The target is an RNA polymerase sigma factor from Hyphomicrobiales, possibly a single domain of it.

Target sequence: MTSETARRRFTELVLPHLDDAYSLARWLAGATDAEDIVQDACMRALKALEGTSVESPRAWLLSIVRNAAYTWLAKNRPHAVILAGGAEDAEAHPSALNTLAAPSPEASLIEAADHMSVTTAIDELPLPFKETLVMREVNGLCYRDIAEATGVPIGTVMSRLARARALLVSKLGTAQ

Starting nanobody, numbered sequentially along the chain: EVQLVESGGGLVQAGGSLRLSCVASGINISTHRNAWYRQPPGNERDWVATIFRKMTFYADSVKGRFTVSRDNAKNTLYLQMNSLEPEDTATYYCWDFQSSIWGQGTLVTVSS

Folding the sequences together gives this model.
Amino acid sequence: MTSETARRRFTELVLPHLDDAYSLARWLAGATDAEDIVQDACMRALKALEGTSVESPRAWLLSIVRNAAYTWLAKNRPHAVILAGGAEDAEAHPSALNTLAAPSPEASLIEAADHMSVTTAIDELPLPFKETLVMREVNGLCYRDIAEATGVPIGTVMSRLARARALLVSKLGTAQ
Amino acid sequence: EVQLVESGGGLVQAGGSLRLSCVASGINISTHRNAWYRQPPGNERDWVATIFRKMTFYADSVKGRFTVSRDNAKNTLYLQMNSLEPEDTATYYCWDFQSSIWGQGTLVTVSS
Repeated sequence: MTSETARRRFTELVLPHLDDAYSLARWLAGATDAEDIVQDACMRALKALEGTSVESPRAWLLSIVRNAAYTWLAKNRPHAVILAGGAEDAEAHPSALNTLAAPSPEASLIEAADHMSVTTAIDELPLPFKETLVMREVNGLCYRDIAEATGVPIGTVMSRLARARALLVSKLGTAQ
Repeated sequence: EVQLVESGGGLVQAGGSLRLSCVASGINISTHRNAWYRQPPGNERDWVATIFRKMTFYADSVKGRFTVSRDNAKNTLYLQMNSLEPEDTATYYCWDFQSSIWGQGTLVTVSS
């Protein structure tokens, strides 16, 4: 029976990374719905294990979590998905990306003085920048693993990280 | 000092029920990944169930018969075992992934 083999692979490849899965889901969809998203992702992972070689278990699982979270967001918070699409289109047109993501430094300093937390600043990032930042800074993935998990080239990962950090600096009011 | 202490094992007839407890000290398990494993006599330790927050996962051999749960106020992990079979005879261990700590184990013997 293949259930013993699938169980062993699940305990080795998925269960050790549930913290990472939850952290990503929480940042993408909020704490209230993160557990349902992770549960769904784990069911998808178990099904995929029947025919899949897994070389980077953490990146692989996080790609499934990301996809489950985006599916959930499309149904329940379509505005967040619309903003994600706008950010991706702006990447294809650099001047639009600069416009989309460039509030004035003085306005950002004033908002930071109103006690915006790092958590709030990250929550306000467009999804492509938020997921990339979270995978790097919270999950600790290397650039190659982030590229694999998000399905974009490493160069795109690097530019998204730079942009995410710039957006955070602007929101938190750090003048550097 | 971090400790996990299992209890509730014993001898039970086939078809019976037992509830195992695992009391944690030195850590707060409310947001941790916790698991039950079992080691049948002469065999390797085998995964039974995992709980993380409100999410639960079960080995196929116990699904529908066993329920893992947690009482955060008591910092205690539980395993409710129903419809016990002789094949469930094992030493049951609790495990905390975050601290990498095992409990000492509690023996469950199921007689026919």

All structures and binding outcomes here are predictions, with no affinity measurements behind them.

## Trial 1: positions 52 and 53

Phe52Tyr + Arg53Met altered the binder's CDR2, where Phe52 lay against the target's Leu18, Asp19 and Tyr22, and Arg53 against Tyr22. Predicted affinity was lower than for the starting design, which remained the reference. The variant could not be placed reliably, leaving the added hydroxyl and the lost charge as equally possible causes.

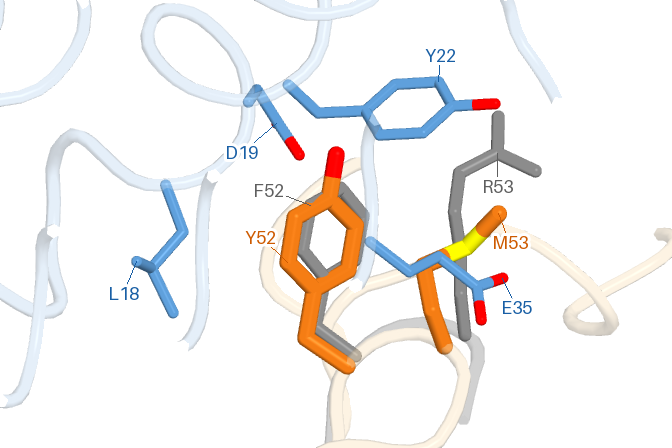
Phe52Tyr + Arg53Met near the target's Leu18, Asp19, Tyr22 and Glu35, with old side chains gray, new ones orange and target residues blue. Each close-up shows one of several predicted models, with close polar atoms joined by dashes; the text goes by what most predictions agree on, which may be fewer bonds.

## Trial 2: positions 52 and 57

Phe52Ala + Phe57Tyr changed both CDR2 phenylalanines, of which Phe57 contacted the target's Leu15, Leu18, Gln39 and Cys42. The pair was expected to reduce affinity. No dependable complex emerged. Removing one ring and making the other more polar could each have weakened the hydrophobic contact.

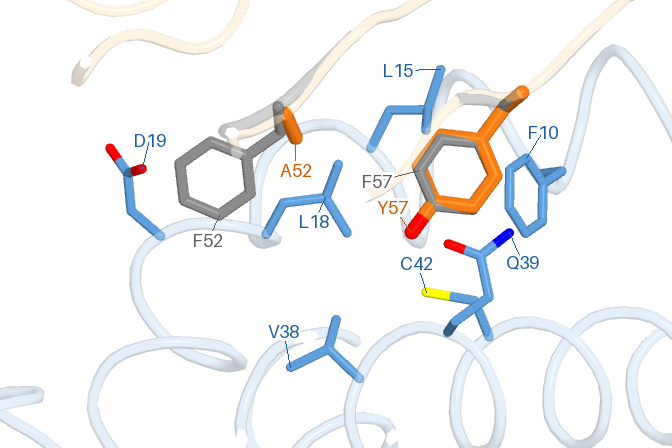
Phe52Ala + Phe57Tyr overlaid on the reference pose, near the target's Leu15, Leu18, Asp19 and Gln39.

## Trial 3: position 56

Thr56Ile replaced a CDR2 residue whose backbone hydrogen-bonded to the target's Gln39. It was predicted to impair binding, and its placement was uncertain. Isoleucine has the same backbone groups, so the contacts did not explain this.

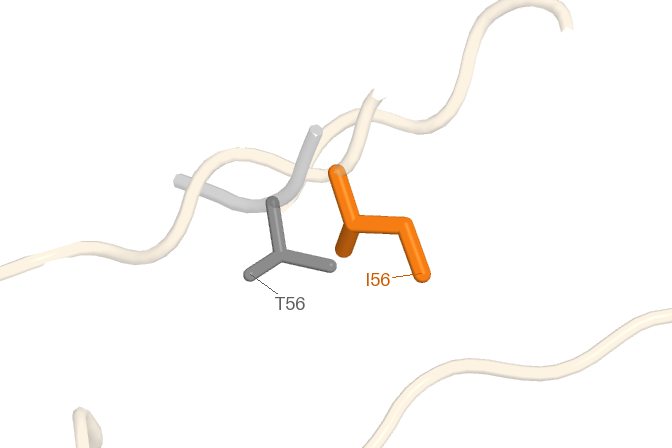
Thr56Ile, with no target residue close enough to be drawn.

## Trial 4: positions 53 and 57

Arg53His + Phe57Gln changed the binder's contact with target Tyr22 and its ring beside target Leu15 and Leu18. Together they were predicted to be damaging. No reliable binding mode was found. A polar amide may suit those leucines poorly, though His53 could also have been responsible.

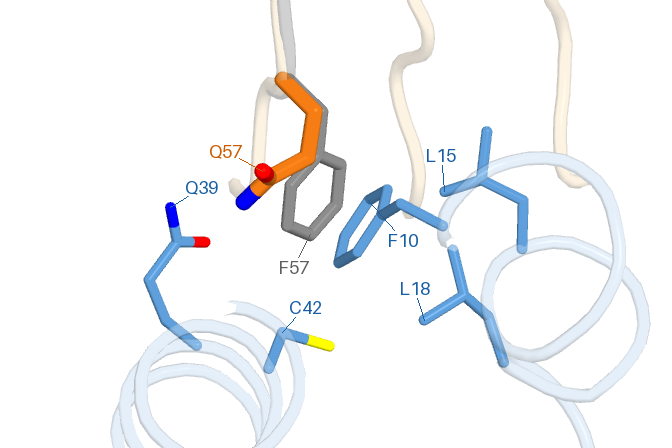
Phe57Gln overlaid on the reference pose, among the target's Phe10, Leu15, Leu18, Gln39 and Cys42.

## Trial 5: positions 53 and 56

Arg53Asn + Thr56Gln put amides at the binder positions touching target Tyr22 and Gln39, respectively. Predicted affinity was lower, and the complex was poorly defined. Asparagine may have been too short to cover the tyrosine ring, but its effect was not isolated.

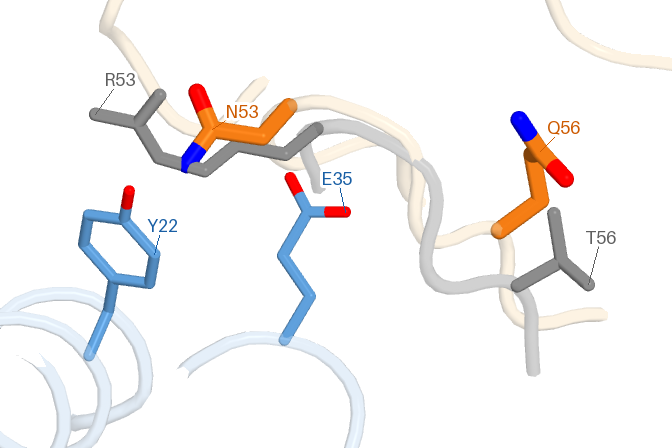
Arg53Asn + Thr56Gln, with the target's Tyr22 and Glu35.

## Trial 6: positions 53 and 59

Arg53Tyr + Ala59His replaced the binder's partner for target Tyr22 and a CDR2 alanine that only grazed target Arg7. The combination was predicted to impair binding. With no trustworthy geometry, there was no evidence that the two tyrosines stacked, and neither change could be singled out.

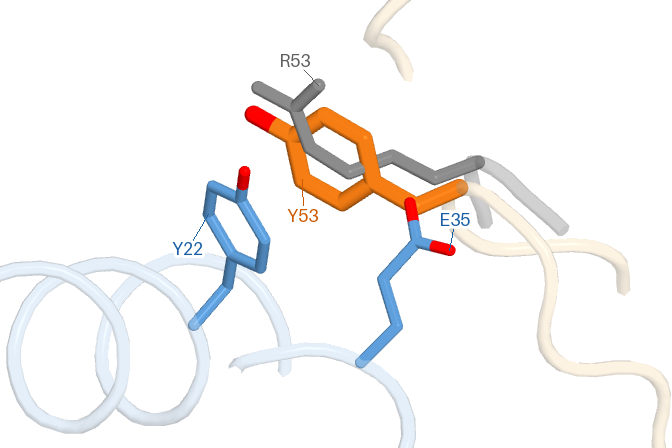
Arg53Tyr overlaid on the reference pose, beside the target's Tyr22 and Glu35.

## Trial 7: positions 50 and 59

Thr50Met + Ala59Gln lengthened two CDR2 side chains, the first resting on target Leu15 and the second at the fringe of target Arg7. These changes were expected to reduce affinity. The binder's position was unresolved, perhaps because one or both sites lacked room.

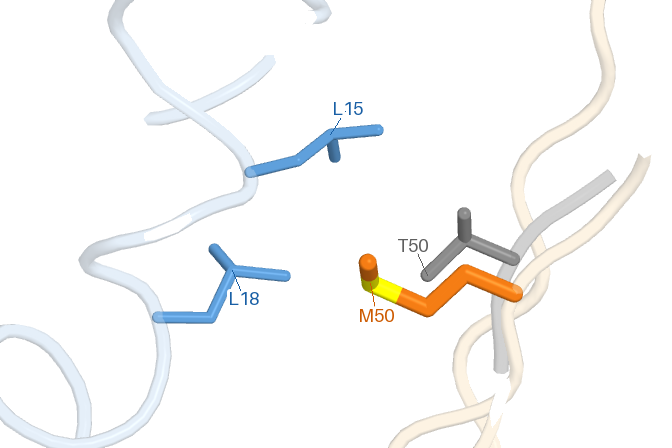
Thr50Met beside the target's Leu15 and Leu18.

## Trial 8: position 52

Phe52Thr removed the binder's ring from the target's Leu18, Asp19 and Tyr22. This single change was predicted to be damaging. It gave no convincing complex, plausibly because a small, branched side chain could not span the surface that phenylalanine covered.

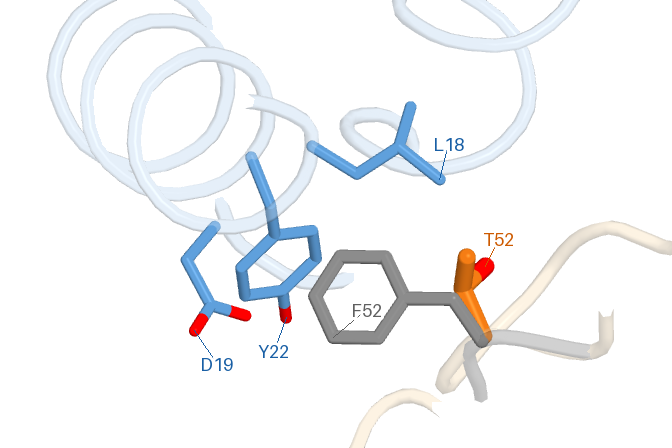
Phe52Thr overlaid on the reference pose, facing the target's Leu18, Asp19 and Tyr22.

## Trial 9: position 33

Arg33Val changed CDR1. The arginine hydrogen-bonded to the backbone of target Leu15 and Pro16, lay against Pro16, Leu18 and Asp19, and formed a salt bridge with Asp19. Predicted affinity was lower with valine. Its placement was unreliable, probably because a short hydrocarbon side chain could neither reach the target backbone nor donate a hydrogen bond.

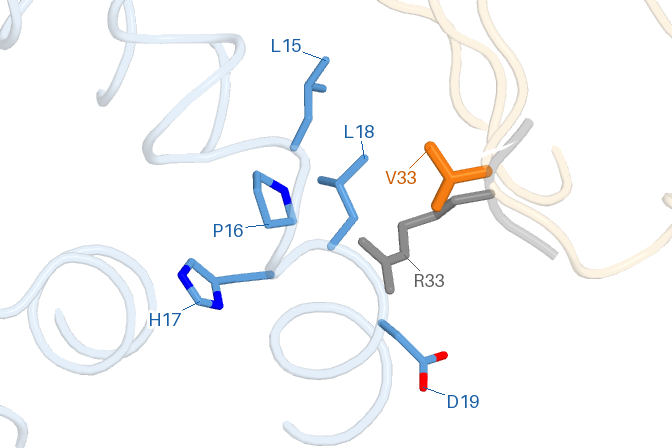
Arg33Val beside the target stretch from Leu15 to Asp19.

## Trial 10: positions 53 and 59

Arg53Ser + Ala59Leu shortened the binder residue on target Tyr22 and enlarged the one marginally touching target Arg7. The pair was predicted to impair binding, and no clear arrangement was obtained. Lost coverage of the tyrosine and crowding at position 59 were both plausible causes.

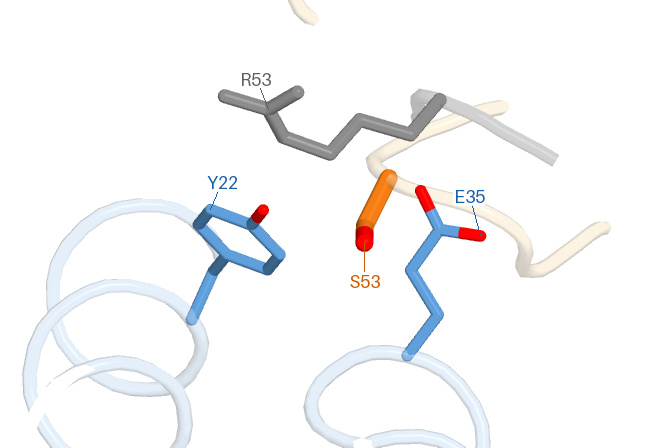
Arg53Ser overlaid on the reference pose, near the target's Tyr22 and Glu35.

## Trial 11: positions 54 and 100

Lys54Ser + Ser100Asp changed a CDR2 lysine that only brushed target Glu35 and a CDR3 serine with no persistent target contact. Predicted affinity was much higher, and this variant became the reference. Ser54 hydrogen-bonded to Glu35, while Asp100 still made no lasting contact. A short hydroxyl may have met the carboxylate more readily than a flexible lysine, but the gain belonged to the pair.

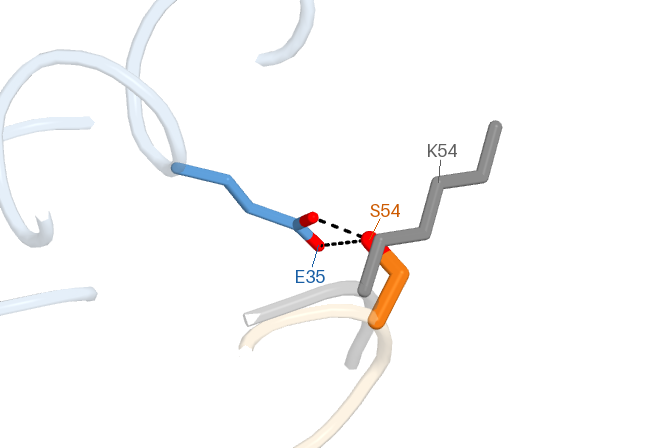
Lys54Ser next to the target's Glu35.

## Trial 12: position 57

Phe57Trp enlarged a binder ring that, in the new reference, contacted the target's Phe10, Leu15, Leu18, Gln39 and Cys42. It was expected to reduce affinity and was not kept. Tryptophan retained those contacts and added a hydrogen bond to Gln39, but the salt bridge between binder framework residue Asp46 and target Arg7 disappeared. The larger ring may have shifted the binder enough to break it.

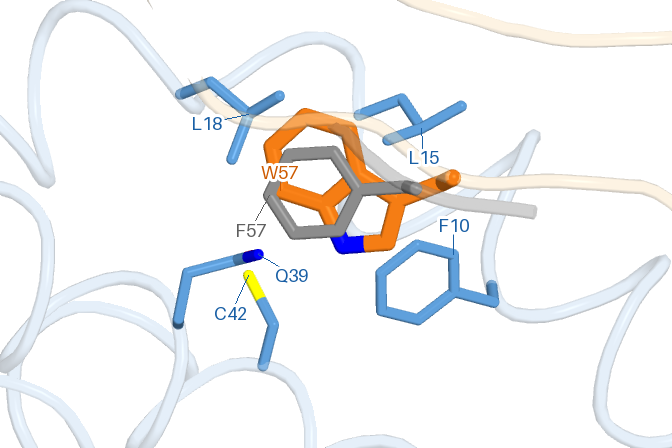
Phe57Trp among the target's Phe10, Leu15, Leu18, Gln39 and Cys42.

## Trial 13: position 54

Ser54Ile replaced the binder serine that hydrogen-bonded to target Glu35. It was predicted to be severely damaging, and the complex could no longer be modelled with confidence. The likely reason was a bulky, nonpolar group beside a carboxylate that favored a hydrogen-bond donor.

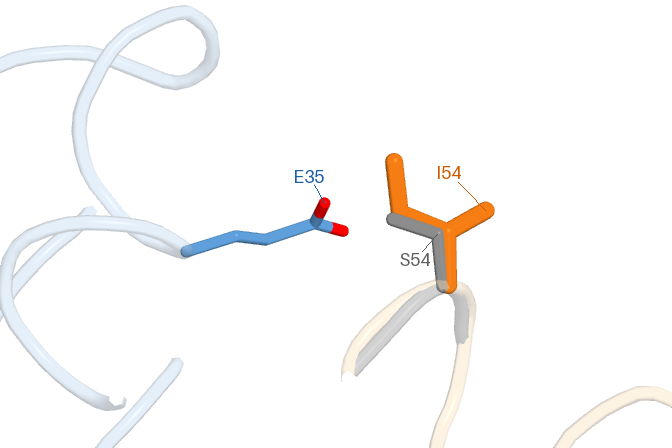
Ser54Ile next to the target's Glu35.

## Trial 14: positions 52 and 53

Phe52Glu + Arg53Lys changed the binder ring on target Leu18, Asp19 and Tyr22, along with the neighboring arginine on Tyr22. Predicted affinity was far lower. No credible placement emerged. Glutamate would lose aromatic packing and might repel Asp19, although a contribution from Lys53 could not be excluded.

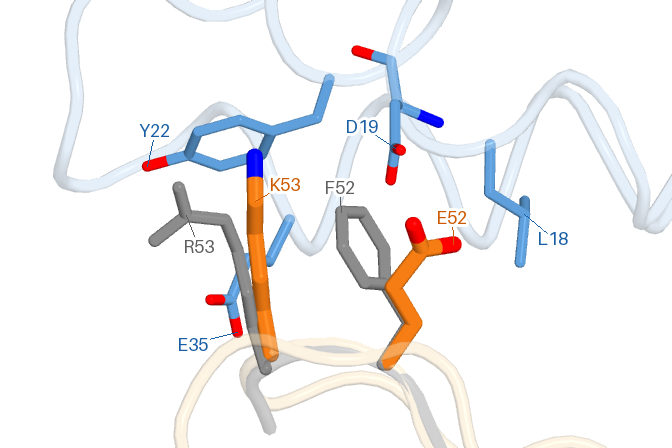
Phe52Glu + Arg53Lys overlaid on the reference pose, near the target's Leu18, Asp19, Tyr22 and Glu35.

## Trial 15: position 33

Arg33Lys replaced a binder arginine that now hydrogen-bonded to the target's Leu15 backbone, touched Pro16 and paired with Asp19. The change was expected to enhance affinity and was carried into the reference. Lysine kept the salt bridge, hydrogen-bonded to the backbone of both Leu15 and Pro16, and packed against Leu18 instead of Pro16. Its compact tip may have fitted the backbone carbonyls better.

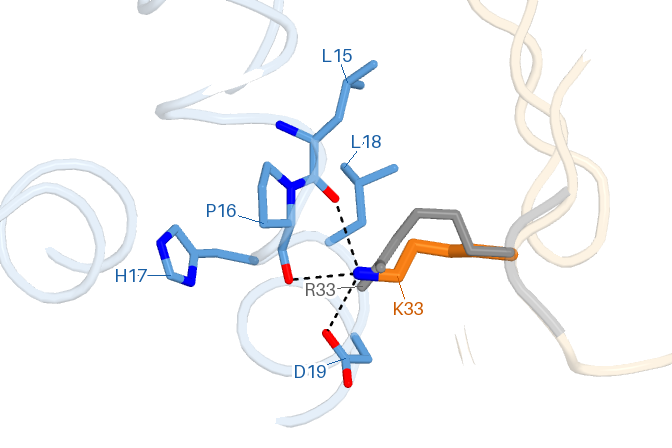
Arg33Lys beside the target's Leu15, Pro16, Leu18 and Asp19.

## Trial 16: positions 33 and 53

Lys33Arg + Arg53Pro reverted the binder lysine engaging target Leu15, Pro16, Leu18 and Asp19, and replaced the arginine on target Tyr22. The pair was predicted to impair binding greatly, and the complex was ill defined. Because the previous reference had accommodated Arg33, proline probably caused most of the loss, by uncovering Tyr22 or distorting CDR2.

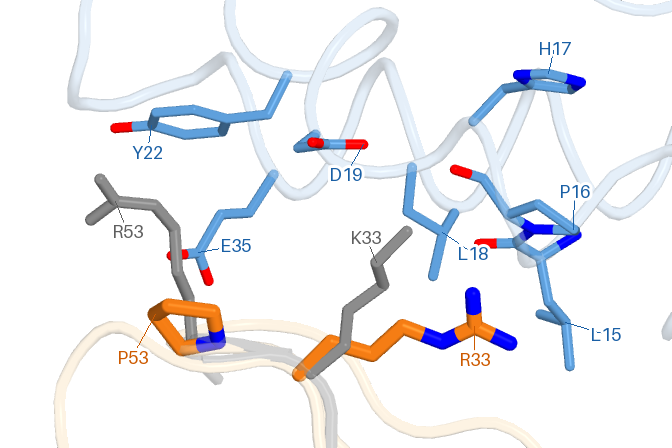
Lys33Arg + Arg53Pro overlaid on the reference pose, near the target's Leu15, Pro16, Asp19 and Tyr22.

## Trial 17: position 57

Phe57Trp was made in the Lys33 reference, where the binder's Phe57 still touched target Phe10, Leu15, Leu18, Gln39 and Cys42. Predicted affinity was lower, so phenylalanine stayed. Tryptophan again gained a hydrogen bond to Gln39 while the binder's Asp46 lost target Arg7, and this time its own contact with Leu15 went too. The repetition suggested that the ring was too large.

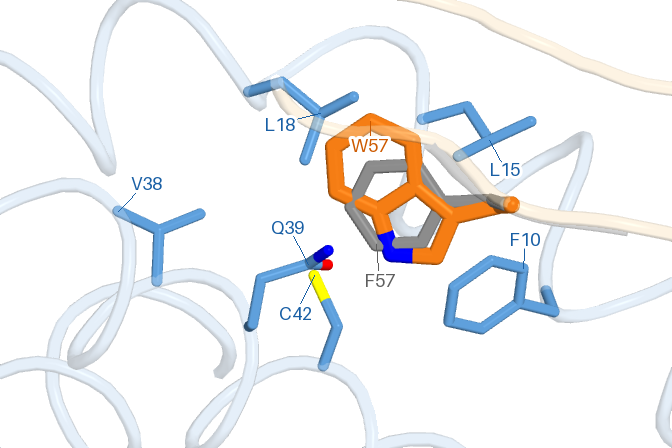
Phe57Trp among the target's Phe10, Leu15, Leu18, Val38, Gln39 and Cys42.

## Trial 18: positions 32 and 33

His32Arg + Lys33Gln changed adjacent CDR1 residues. His32 had no sustained target contact, whereas Lys33 bonded to the target's Leu15 and Pro16 backbone, touched Leu18 and paired with Asp19. The combination was predicted to be advantageous and became the reference. Arg32 made no stable contact either, and Gln33 kept only the hydrogen bond to Leu15. The contacts did not explain the gain, and neither change could be credited alone, but the Asp19 salt bridge appeared dispensable.

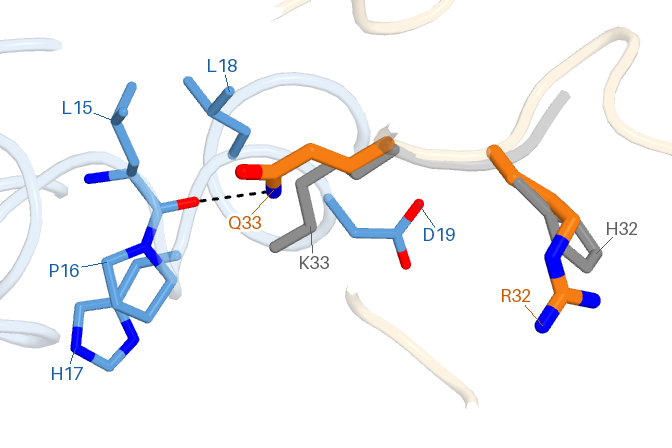
His32Arg + Lys33Gln near the target stretch from Leu15 to Asp19.

## The resulting design

The best design overall carried His32Arg + Arg33Gln + Lys54Ser + Ser100Asp. Its predicted affinity was far higher than that of the starting nanobody, and its interface was modelled with confidence.

Final sequence: EVQLVESGGGLVQAGGSLRLSCVASGINISTRQNAWYRQPPGNERDWVATIFRSMTFYADSVKGRFTVSRDNAKNTLYLQMNSLEPEDTATYYCWDFQSDIWGQGTLVTVSS

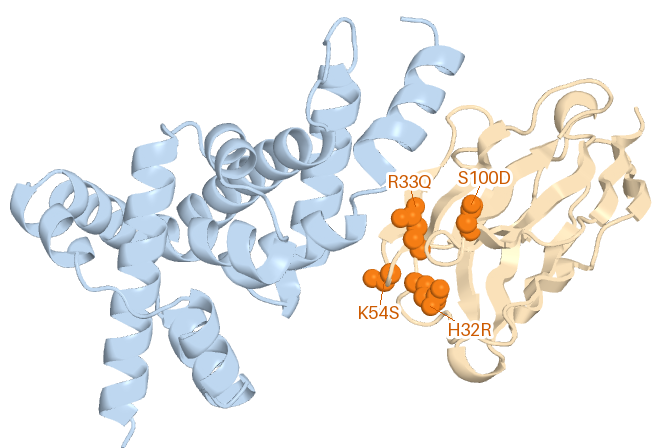
The whole final complex, with the target pale blue, the binder pale orange and side chains that differ from the start as orange spheres.

## What the predictions favored

The predictions favored aromatic binder residues over the target's largely helical surface: Phe52 on Leu18, Asp19 and Tyr22, and Phe57 on Phe10, Leu15, Leu18, Gln39 and Cys42. Binder Trp47 (on target Arg7, Phe10, Thr11 and Leu15), Met55 (on Glu35, Val38 and Gln39) and Phe97 (on Pro16) added packing, but were never varied.

Among polar contacts, they favored a small hydrogen-bond donor at binder position 54 for target Glu35, and a long donor at position 33 for the target's Leu15 backbone, not necessarily charged. Binder Asp46, Arg53 and Thr56 kept their contacts with target Arg7, Tyr22 and Gln39, respectively. Every variant replacing Arg53, or enlarging Thr50 or Ala59, had lower predicted affinity, though each carried a second change.

The single changes the predictions argued against were valine at binder position 33, threonine at 52, isoleucine at 54 or 56, and tryptophan at 57, whose extra hydrogen bond came with the loss of the framework salt bridge.